A tryptophan, set among leucines and prolines, marks the binding site on this target, a bacterial VapC family toxin from a type II toxin-antitoxin system. Nothing was measured here: both the structures and the effects on binding were computed.

The target sequence was: MKLLLDTHVFLWWALTPERLTAPVLAACSDPATILLLSTASVWEIQIKAGIGKLTLHQPLPDVVASQLENGLQLLPITLDHALRVGDLPLYHKAPFDRMLIAQALVEDAVLASADAVVAAYPVARLWN

The starting design, a 64-residue minibinder, was: SDFLLNLSPEERQLIFQFLRKNPRVFEDFREVAEAGGSLRDFLESMTEEDKRAFREYMERKRRQ

Predicted starting complex, target first:
Amino acid sequence: MKLLLDTHVFLWWALTPERLTAPVLAACSDPATILLLSTASVWEIQIKAGIGKLTLHQPLPDVVASQLENGLQLLPITLDHALRVGDLPLYHKAPFDRMLIAQALVEDAVLASADAVVAAYPVARLWN
Amino acid sequence: SDFLLNLSPEERQLIFQFLRKNPRVFEDFREVAEAGGSLRDFLESMTEEDKRAFREYMERKRRQ
């Protein structure tokens, strides 16, 4: 399967994987899974760390580099992704979450997310 | 048996990354999990060859 990690799920997978549900943990551990991290999530982490809403105990570049070595793939934001955001229903106003949902839809990926509001969107979600 | 008791929280985190790099070992983990087993049950069931491979992986990651 193709699995796009939301920002929190990426941080949990990389740093504290015991916080993941059994289905997410099994999917992330499966070598057949194409595991994706959006550059939108990297941007969100940098913003939150810069304003003190997130504390990282390791430099983010080192965390990302380690995950790339283990087979994680980066997913850049394309024009098609950015345009697709405009087609989404307005169920919430979280711009980073909406970009991830758009990317998952365009890429035919499952979105790993703990956020229940994601279930309202026409995207395949993995959490439970 | 001391292998399981000596794993730090960081080392337990690394087992999942190791599974992703090692499909044969992942299949063993999946079989234990499907049978209702825990991570501890899986670690106890590992062959000595696979335990050695995991220790080498942890040591490499600790040097980074």
């Amino acid at each position: 399967m193709k699995l796009l990690l939301d920002t929190h799920v990426f941080l949990w997978w990389a740093l504290t994987p015991e916080r993941l549900t059994a289905p997410v943990l099994a999917a992330c551990s499966d070598p057949a899974t194409i595991l994706l991290l959006s550059t939108a999530s990297v941007w969100e982490i940098q913003i939150k760390a810069g304003i003190g809403k997130l504390t990282l105990h390791q430099p983010l570049p080192d965390v990302v580099a380690s995950q790339l070595e283990n087979g994680l793939q980066l997913l850049p934001i394309t024009l098609d992704h950015a345009l697709r955001v405009g087609d989404l229903p307005l169920y919430h106003k979280a711009p980073f979450d909406r970009m991830l949902i758009a990317q998952a839809l365009v890429e035919d990926a499952v979105l790993a997310s703990a956020d229940a509001v994601v279930a309202a969107y026409p995207v395949a979600r993995l959490w439970n | 048996s001391d292998f399981l008791l000596n794993l730090s929280p960081e080392e337990r985190q690394l087992i999942f990354q190791f599974l992703r790099k090692n499909p044969r070992v992942f299949e063993d983990f999946r079989e234990v999990a499907e049978a209702g087993g825990s991570l501890r049950d899986f670690l106890e069931s590992m062959t000595e060859e696979d335990k050695r491979a995991f220790r080498e992986y942890m040591e490499r990651k600790r040097r980074q």

From the binder's first helix, Phe16 lay against target Trp13, Pro17 and Leu25, while Arg20 hydrogen-bonded to the backbone of target Cys28, Asp30 and Thr33. Binder Gln13 bonded to the backbone of target Ala14 and Leu15, and Gln17 and Lys21 to target Asn70. From the second helix, Phe26 covered target Ser29, Asp30 and Pro31, with binder Pro23 also touching that proline. Lys61, in the fourth helix, formed a salt bridge with target Glu69.

Changing binder phenylalanines 16 and 26 to threonine gave a mutant predicted to bind more weakly. The rings had covered the target's Trp13 patch and its Ser29 to Pro31 stretch, and without them the binder could not be placed reliably. Threonine was probably too small for one or both surfaces. The starting design remained the current lead.

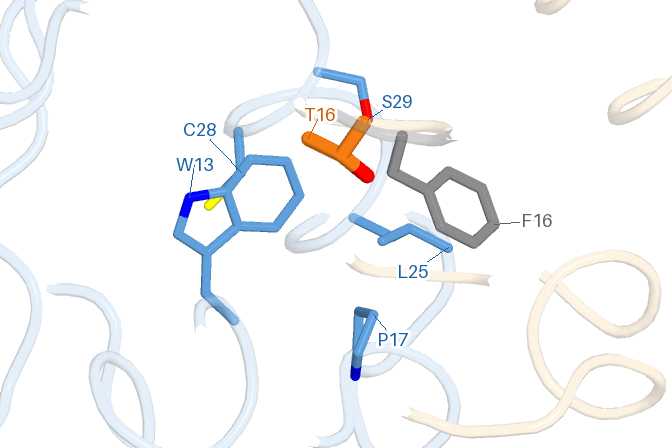
Phenylalanine 16 to threonine, overlaid on the earlier pose near target Trp13, Pro17 and Leu25, with the old side chain gray, the new one orange and target residues blue. Here and below, any dashes link polar atoms that lie close in one sampled model; only those that persist from model to model count as bonds in the text.

Changing phenylalanines 16 and 26 to tyrosine gave a mutant predicted to bind more tightly. Both rings kept their packing partners, and Tyr26 added a hydrogen bond to the backbone of target Ala26, although binder Gln13 lost its bond to target Leu15. Adding hydroxyls while preserving the rings apparently suited the site, but either position could have supplied the gain. Both tyrosines were carried forward.

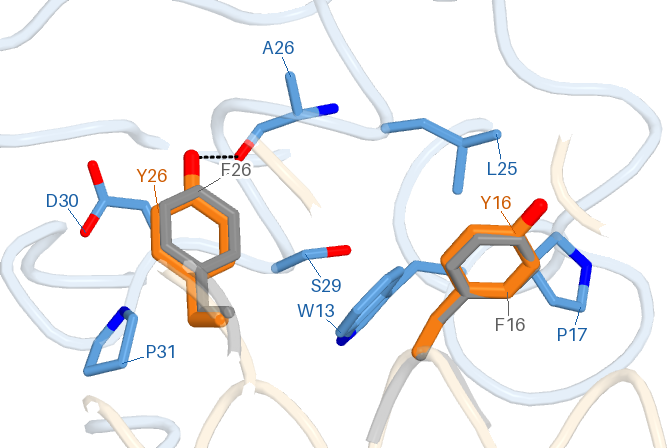
Phenylalanines 16 and 26 to tyrosine, with target Trp13, Pro17, Ala26 and Pro31.

With tyrosine 26 changed to isoleucine, the binder was predicted to bind far more weakly. No dependable arrangement replaced the ring's packing on target Ser29 to Pro31 and its bond to Ala26. Isoleucine is hydrophobic but branched, which suggested that this surface needed a flat partner.

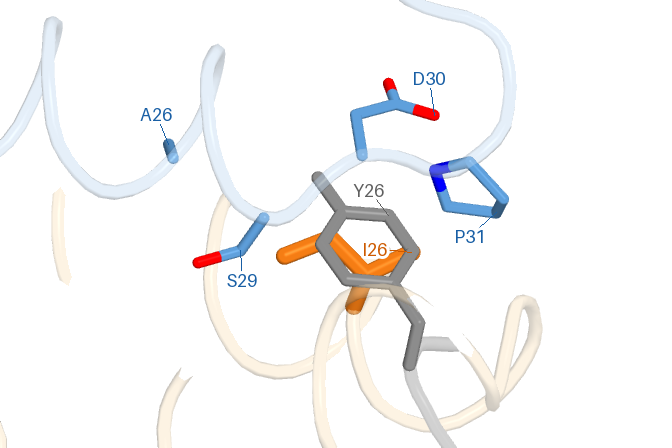
Tyrosine 26 to isoleucine, beside target Ala26, Ser29, Asp30 and Pro31.

Glutamine 13 to isoleucine tightened the predicted binding. In the current lead, this first-helix glutamine had rested only on target Pro17, whereas isoleucine reached both Pro17 and Leu15. A nonpolar side chain was plausibly the better match for those two nonpolar neighbours, and it was kept.

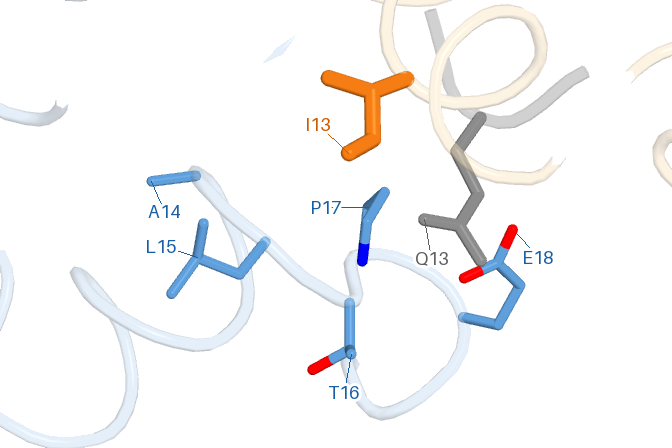
Glutamine 13 to isoleucine, near target Ala14, Leu15 and Pro17.

A mutant combining tyrosine 16 to isoleucine with proline 23 to glycine was expected to bind much more weakly, and its position on the target became uncertain. It gave up both the ring against target Trp13 and the proline against target Pro31. Lost packing could explain this, as could glycine loosening the second helix.

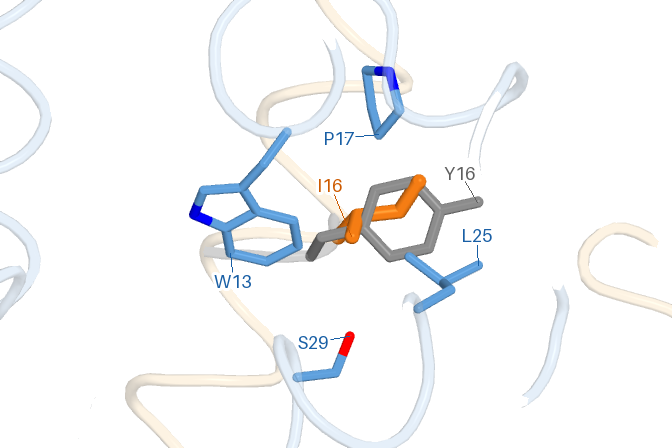
Tyrosine 16 to isoleucine, with target Trp13, Pro17, Leu25 and Ser29.

Leucine 19 to phenylalanine, together with lysine 21 to tyrosine, weakened the predicted binding. The leucine had sat against target Ser29, but the larger ring only grazed Ser29 and Pro31, and position 21 moved from target Asn70 to Glu69. Binder Gln17 left target Asn70 for hydrogen bonds to Gln67 and the Trp13 backbone. Meanwhile Ile13 lost target Leu15, and Tyr26 lost its backbone bond. The interface seemed to have shifted at a net cost, and neither mutation was kept.

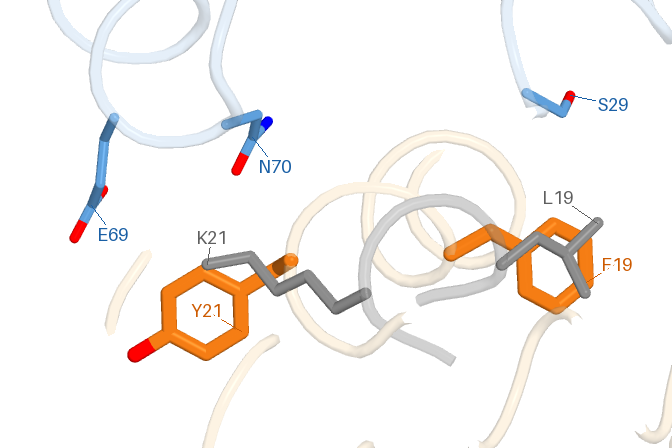
Leucine 19 to phenylalanine and lysine 21 to tyrosine, with target Ser29, Glu69 and Asn70.

When tyrosine 16 went to phenylalanine and tyrosine 26 to arginine, the design was predicted to bind far more weakly, and no credible complex emerged. Phenylalanine had already served at position 16 in the starting design, so suspicion fell on the arginine, a flexible, charged substitute for the ring over target Ser29 to Pro31. The nearby target Asp30 evidently offered no rescue.

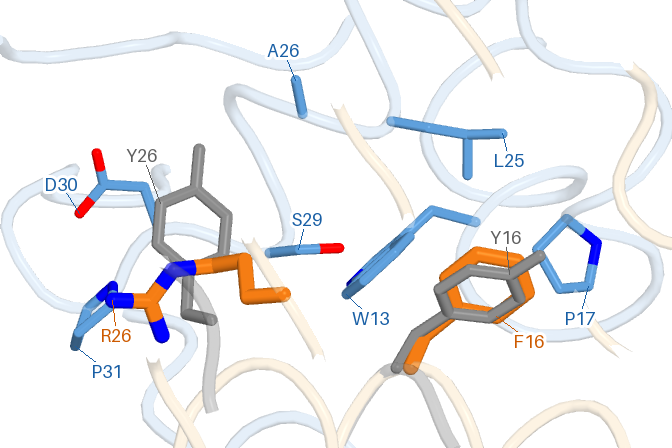
Tyrosine 16 to phenylalanine and tyrosine 26 to arginine, with target Trp13, Pro17, Asp30 and Pro31.

Pairing leucine 19 to glutamate with tyrosine 26 to tryptophan made the predicted binding much weaker. Both original residues had leaned on target Ser29, and the mutant had no well-defined placement. Tryptophan may have been too bulky, or glutamate unwelcome near target Asp30; the two effects could not be separated.

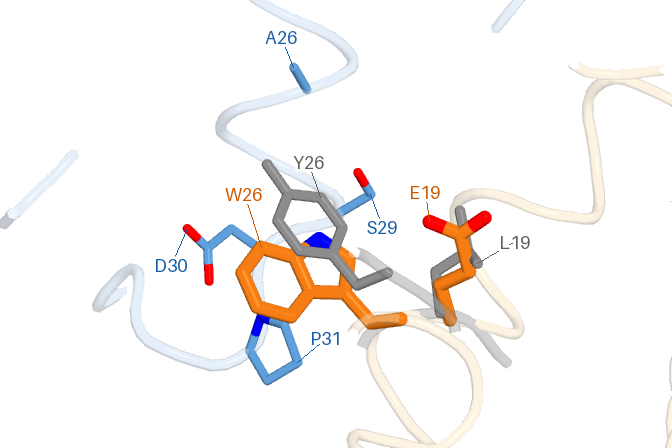
Leucine 19 to glutamate and tyrosine 26 to tryptophan, around target Ser29, Asp30 and Pro31.

The tyrosine 26 to threonine mutant was predicted to bind far more weakly and could not be positioned with confidence. Threonine retains a hydroxyl, but is presumably too short to cover target Ser29 to Pro31 or reach the Ala26 backbone as tyrosine had.

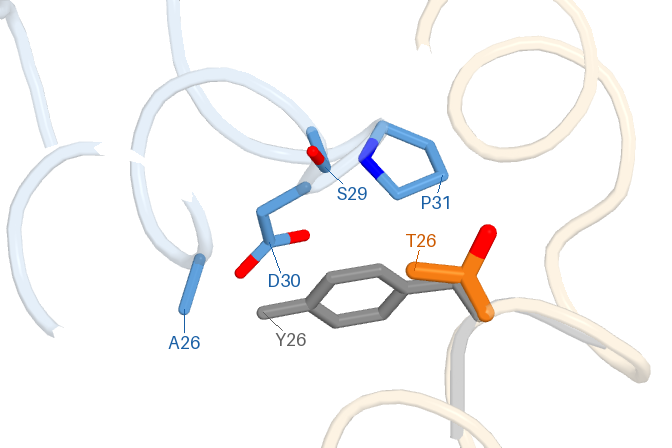
Tyrosine 26 to threonine, superimposed on the earlier pose beside target Ala26, Ser29 and Pro31.

Arginine 20 to tyrosine, made alongside tyrosine 26 to histidine, sharply weakened the computed binding and left the docking unresolved. The arginine had bonded to the backbone of target Cys28, Asp30 and Thr33, a network that tyrosine's lone hydroxyl was unlikely to reproduce. Histidine also put a smaller, more polar ring at position 26, so the loss could not be assigned to the arginine alone.

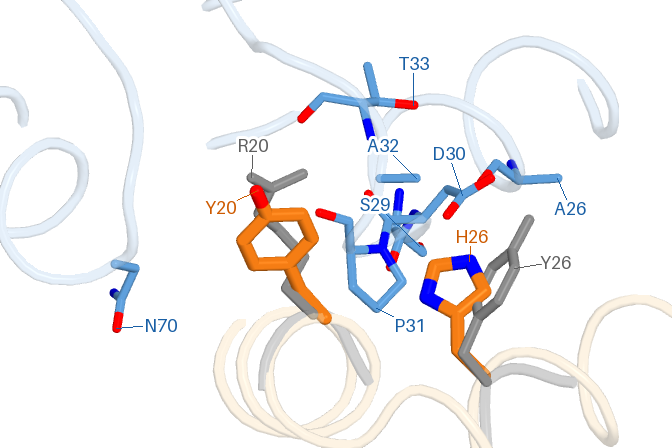
Arginine 20 to tyrosine and tyrosine 26 to histidine, overlaid on the earlier pose with target Ser29, Asp30, Pro31 and Thr33.

Glutamine 64 to glycine left the predicted binding about the same. This terminal residue had only brushed target Glu69, and glycine made no lasting contact, so there was probably little to lose. The current lead kept its glutamine.

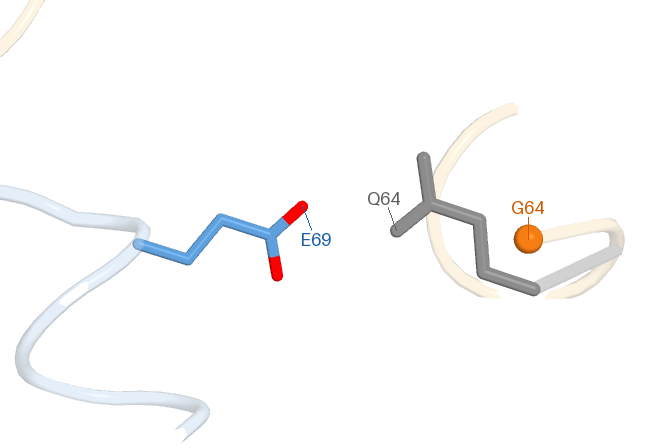
Glutamine 64 to glycine, near target Glu69.

Mutating tyrosine 16 to arginine produced a binder expected to bind much more weakly, with no trustworthy bound structure. The ring had nestled against target Trp13, Pro17 and Leu25, a largely nonpolar patch where burying a charge was likely to be costly.

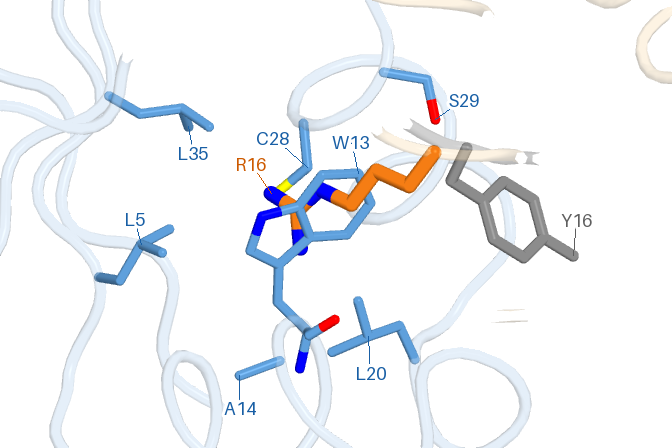
Tyrosine 16 to arginine, laid over the earlier pose among target Trp13, Ala14, Cys28 and Leu35.

Tyrosine 26 to isoleucine came up a second time and was again predicted to bind far more weakly. As before, the binder found no convincing position without the ring across target Ser29 to Pro31.

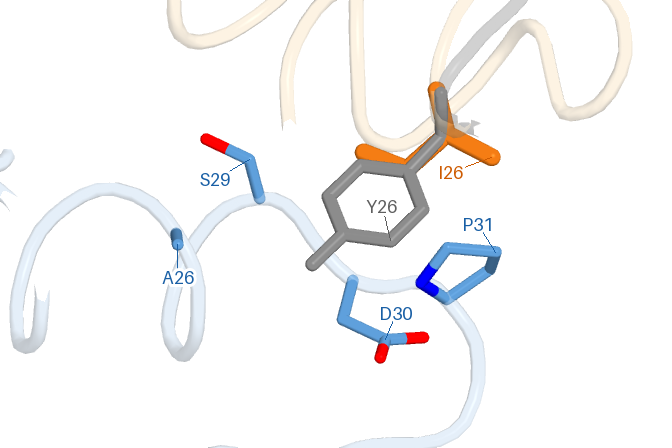
Tyrosine 26 to isoleucine, with target Ala26 and Ser29 to Pro31.

For tyrosine 26 to lysine, the prediction was much weaker binding. Lysine might in principle have paired with target Asp30, but the complex was too uncertain to show any contacts. A slender, charged chain probably could not replace the ring's broad face.

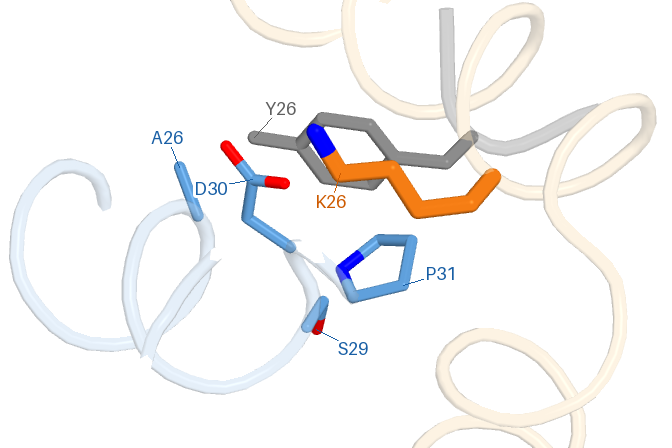
Tyrosine 26 to lysine, next to target Ala26, Ser29, Asp30 and Pro31.

Lysine 21 to histidine gave a mutant predicted to bind more tightly, and it became the current lead. Both side chains lay against target Asn70 from the first helix, so the contacts did not explain the gain.

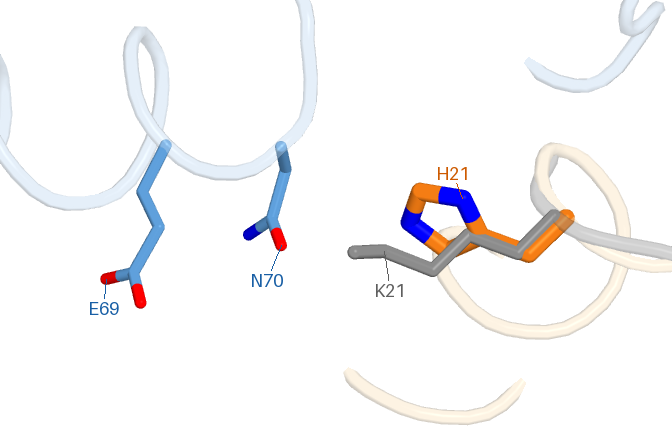
Lysine 21 to histidine, beside target Glu69 and Asn70.

With proline 23 changed to alanine and tyrosine 26 to phenylalanine, the design was predicted to bind about as tightly as the current lead. Alanine only skimmed target Pro31. Phenylalanine lost the hydrogen bond to target Ala26 but packed against that residue and still covered Ser29 to Pro31. Unless the two mutations offset each other, the ring mattered more than its hydroxyl. Neither was adopted.

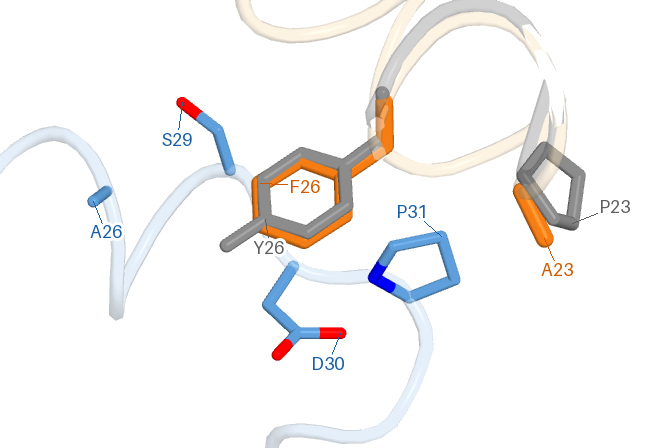
Proline 23 to alanine and tyrosine 26 to phenylalanine, with target Ala26, Ser29, Asp30 and Pro31.

Arginine 62 to phenylalanine resulted in weaker predicted binding and was dropped. Neither side chain at this fourth-helix position touched the target consistently, leaving no explanation in the contacts.

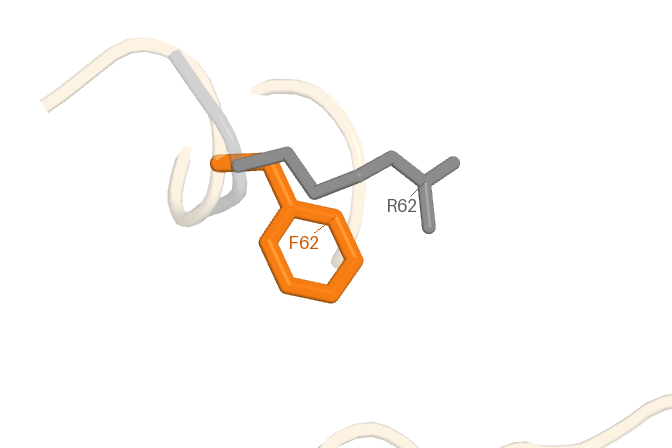
Arginine 62 to phenylalanine, with no target residue near enough to show.

The mutant carrying isoleucine 15 to leucine and aspartate 28 to lysine was predicted to bind more tightly. Neither binder position made steady contact with the target before or after, but binder Phe29 now settled against target Leu25. One or both mutations may have adjusted how the first two helices sat, bringing that ring into reach. Both were kept.

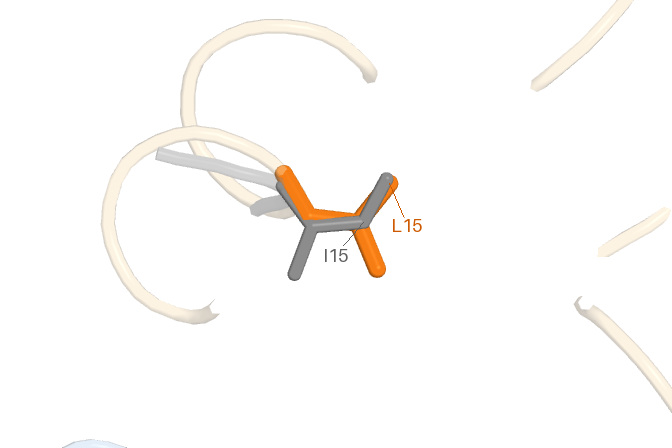
Isoleucine 15 to leucine, with no target residue within drawing distance.

That mutant was the best design overall, and it was predicted to bind far more tightly than the starting one. It carried Ile13, Leu15, Tyr16, His21, Tyr26 and Lys28, and its interface was modelled with confidence.

Its sequence was: SDFLLNLSPEERILLYQFLRHNPRVYEKFREVAEAGGSLRDFLESMTEEDKRAFREYMERKRRQ

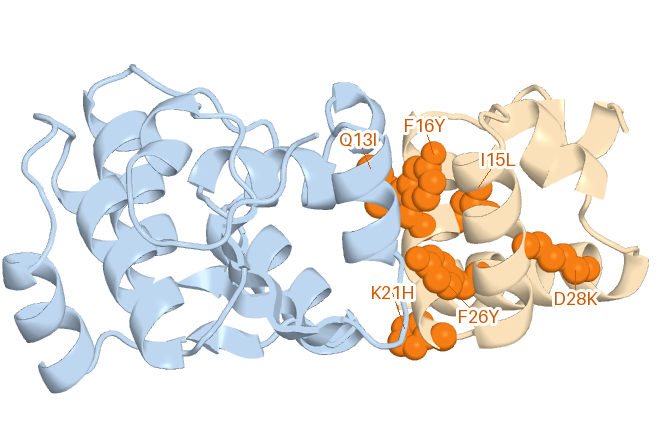
The whole final complex, with the target pale blue, the binder pale orange and the side chains that differ from the start as orange spheres.

For this target, the predictions favored a binder built around two aromatic rings: position 16 against target Trp13, Pro17 and Leu25, and position 26 across target Ser29 to Pro31. Tyrosine at both did better than phenylalanine at both, though phenylalanine remained workable at 26. Between them, binder Arg20 held the target backbone, although its contribution was never tested alone. Around this core, the favored design placed nonpolar Ile13 on target Leu15 and Pro17, Leu19 on target Ser29, Pro23 on target Pro31, and Phe29 on target Leu25 and Ala26. At the polar edge, binder Gln17 and Lys61 hydrogen-bonded to target Gln67 and Asn70 respectively, and histidine was preferred to lysine at 21. Above all, the predictions argued against trading either central ring for a small, branched or positively charged side chain.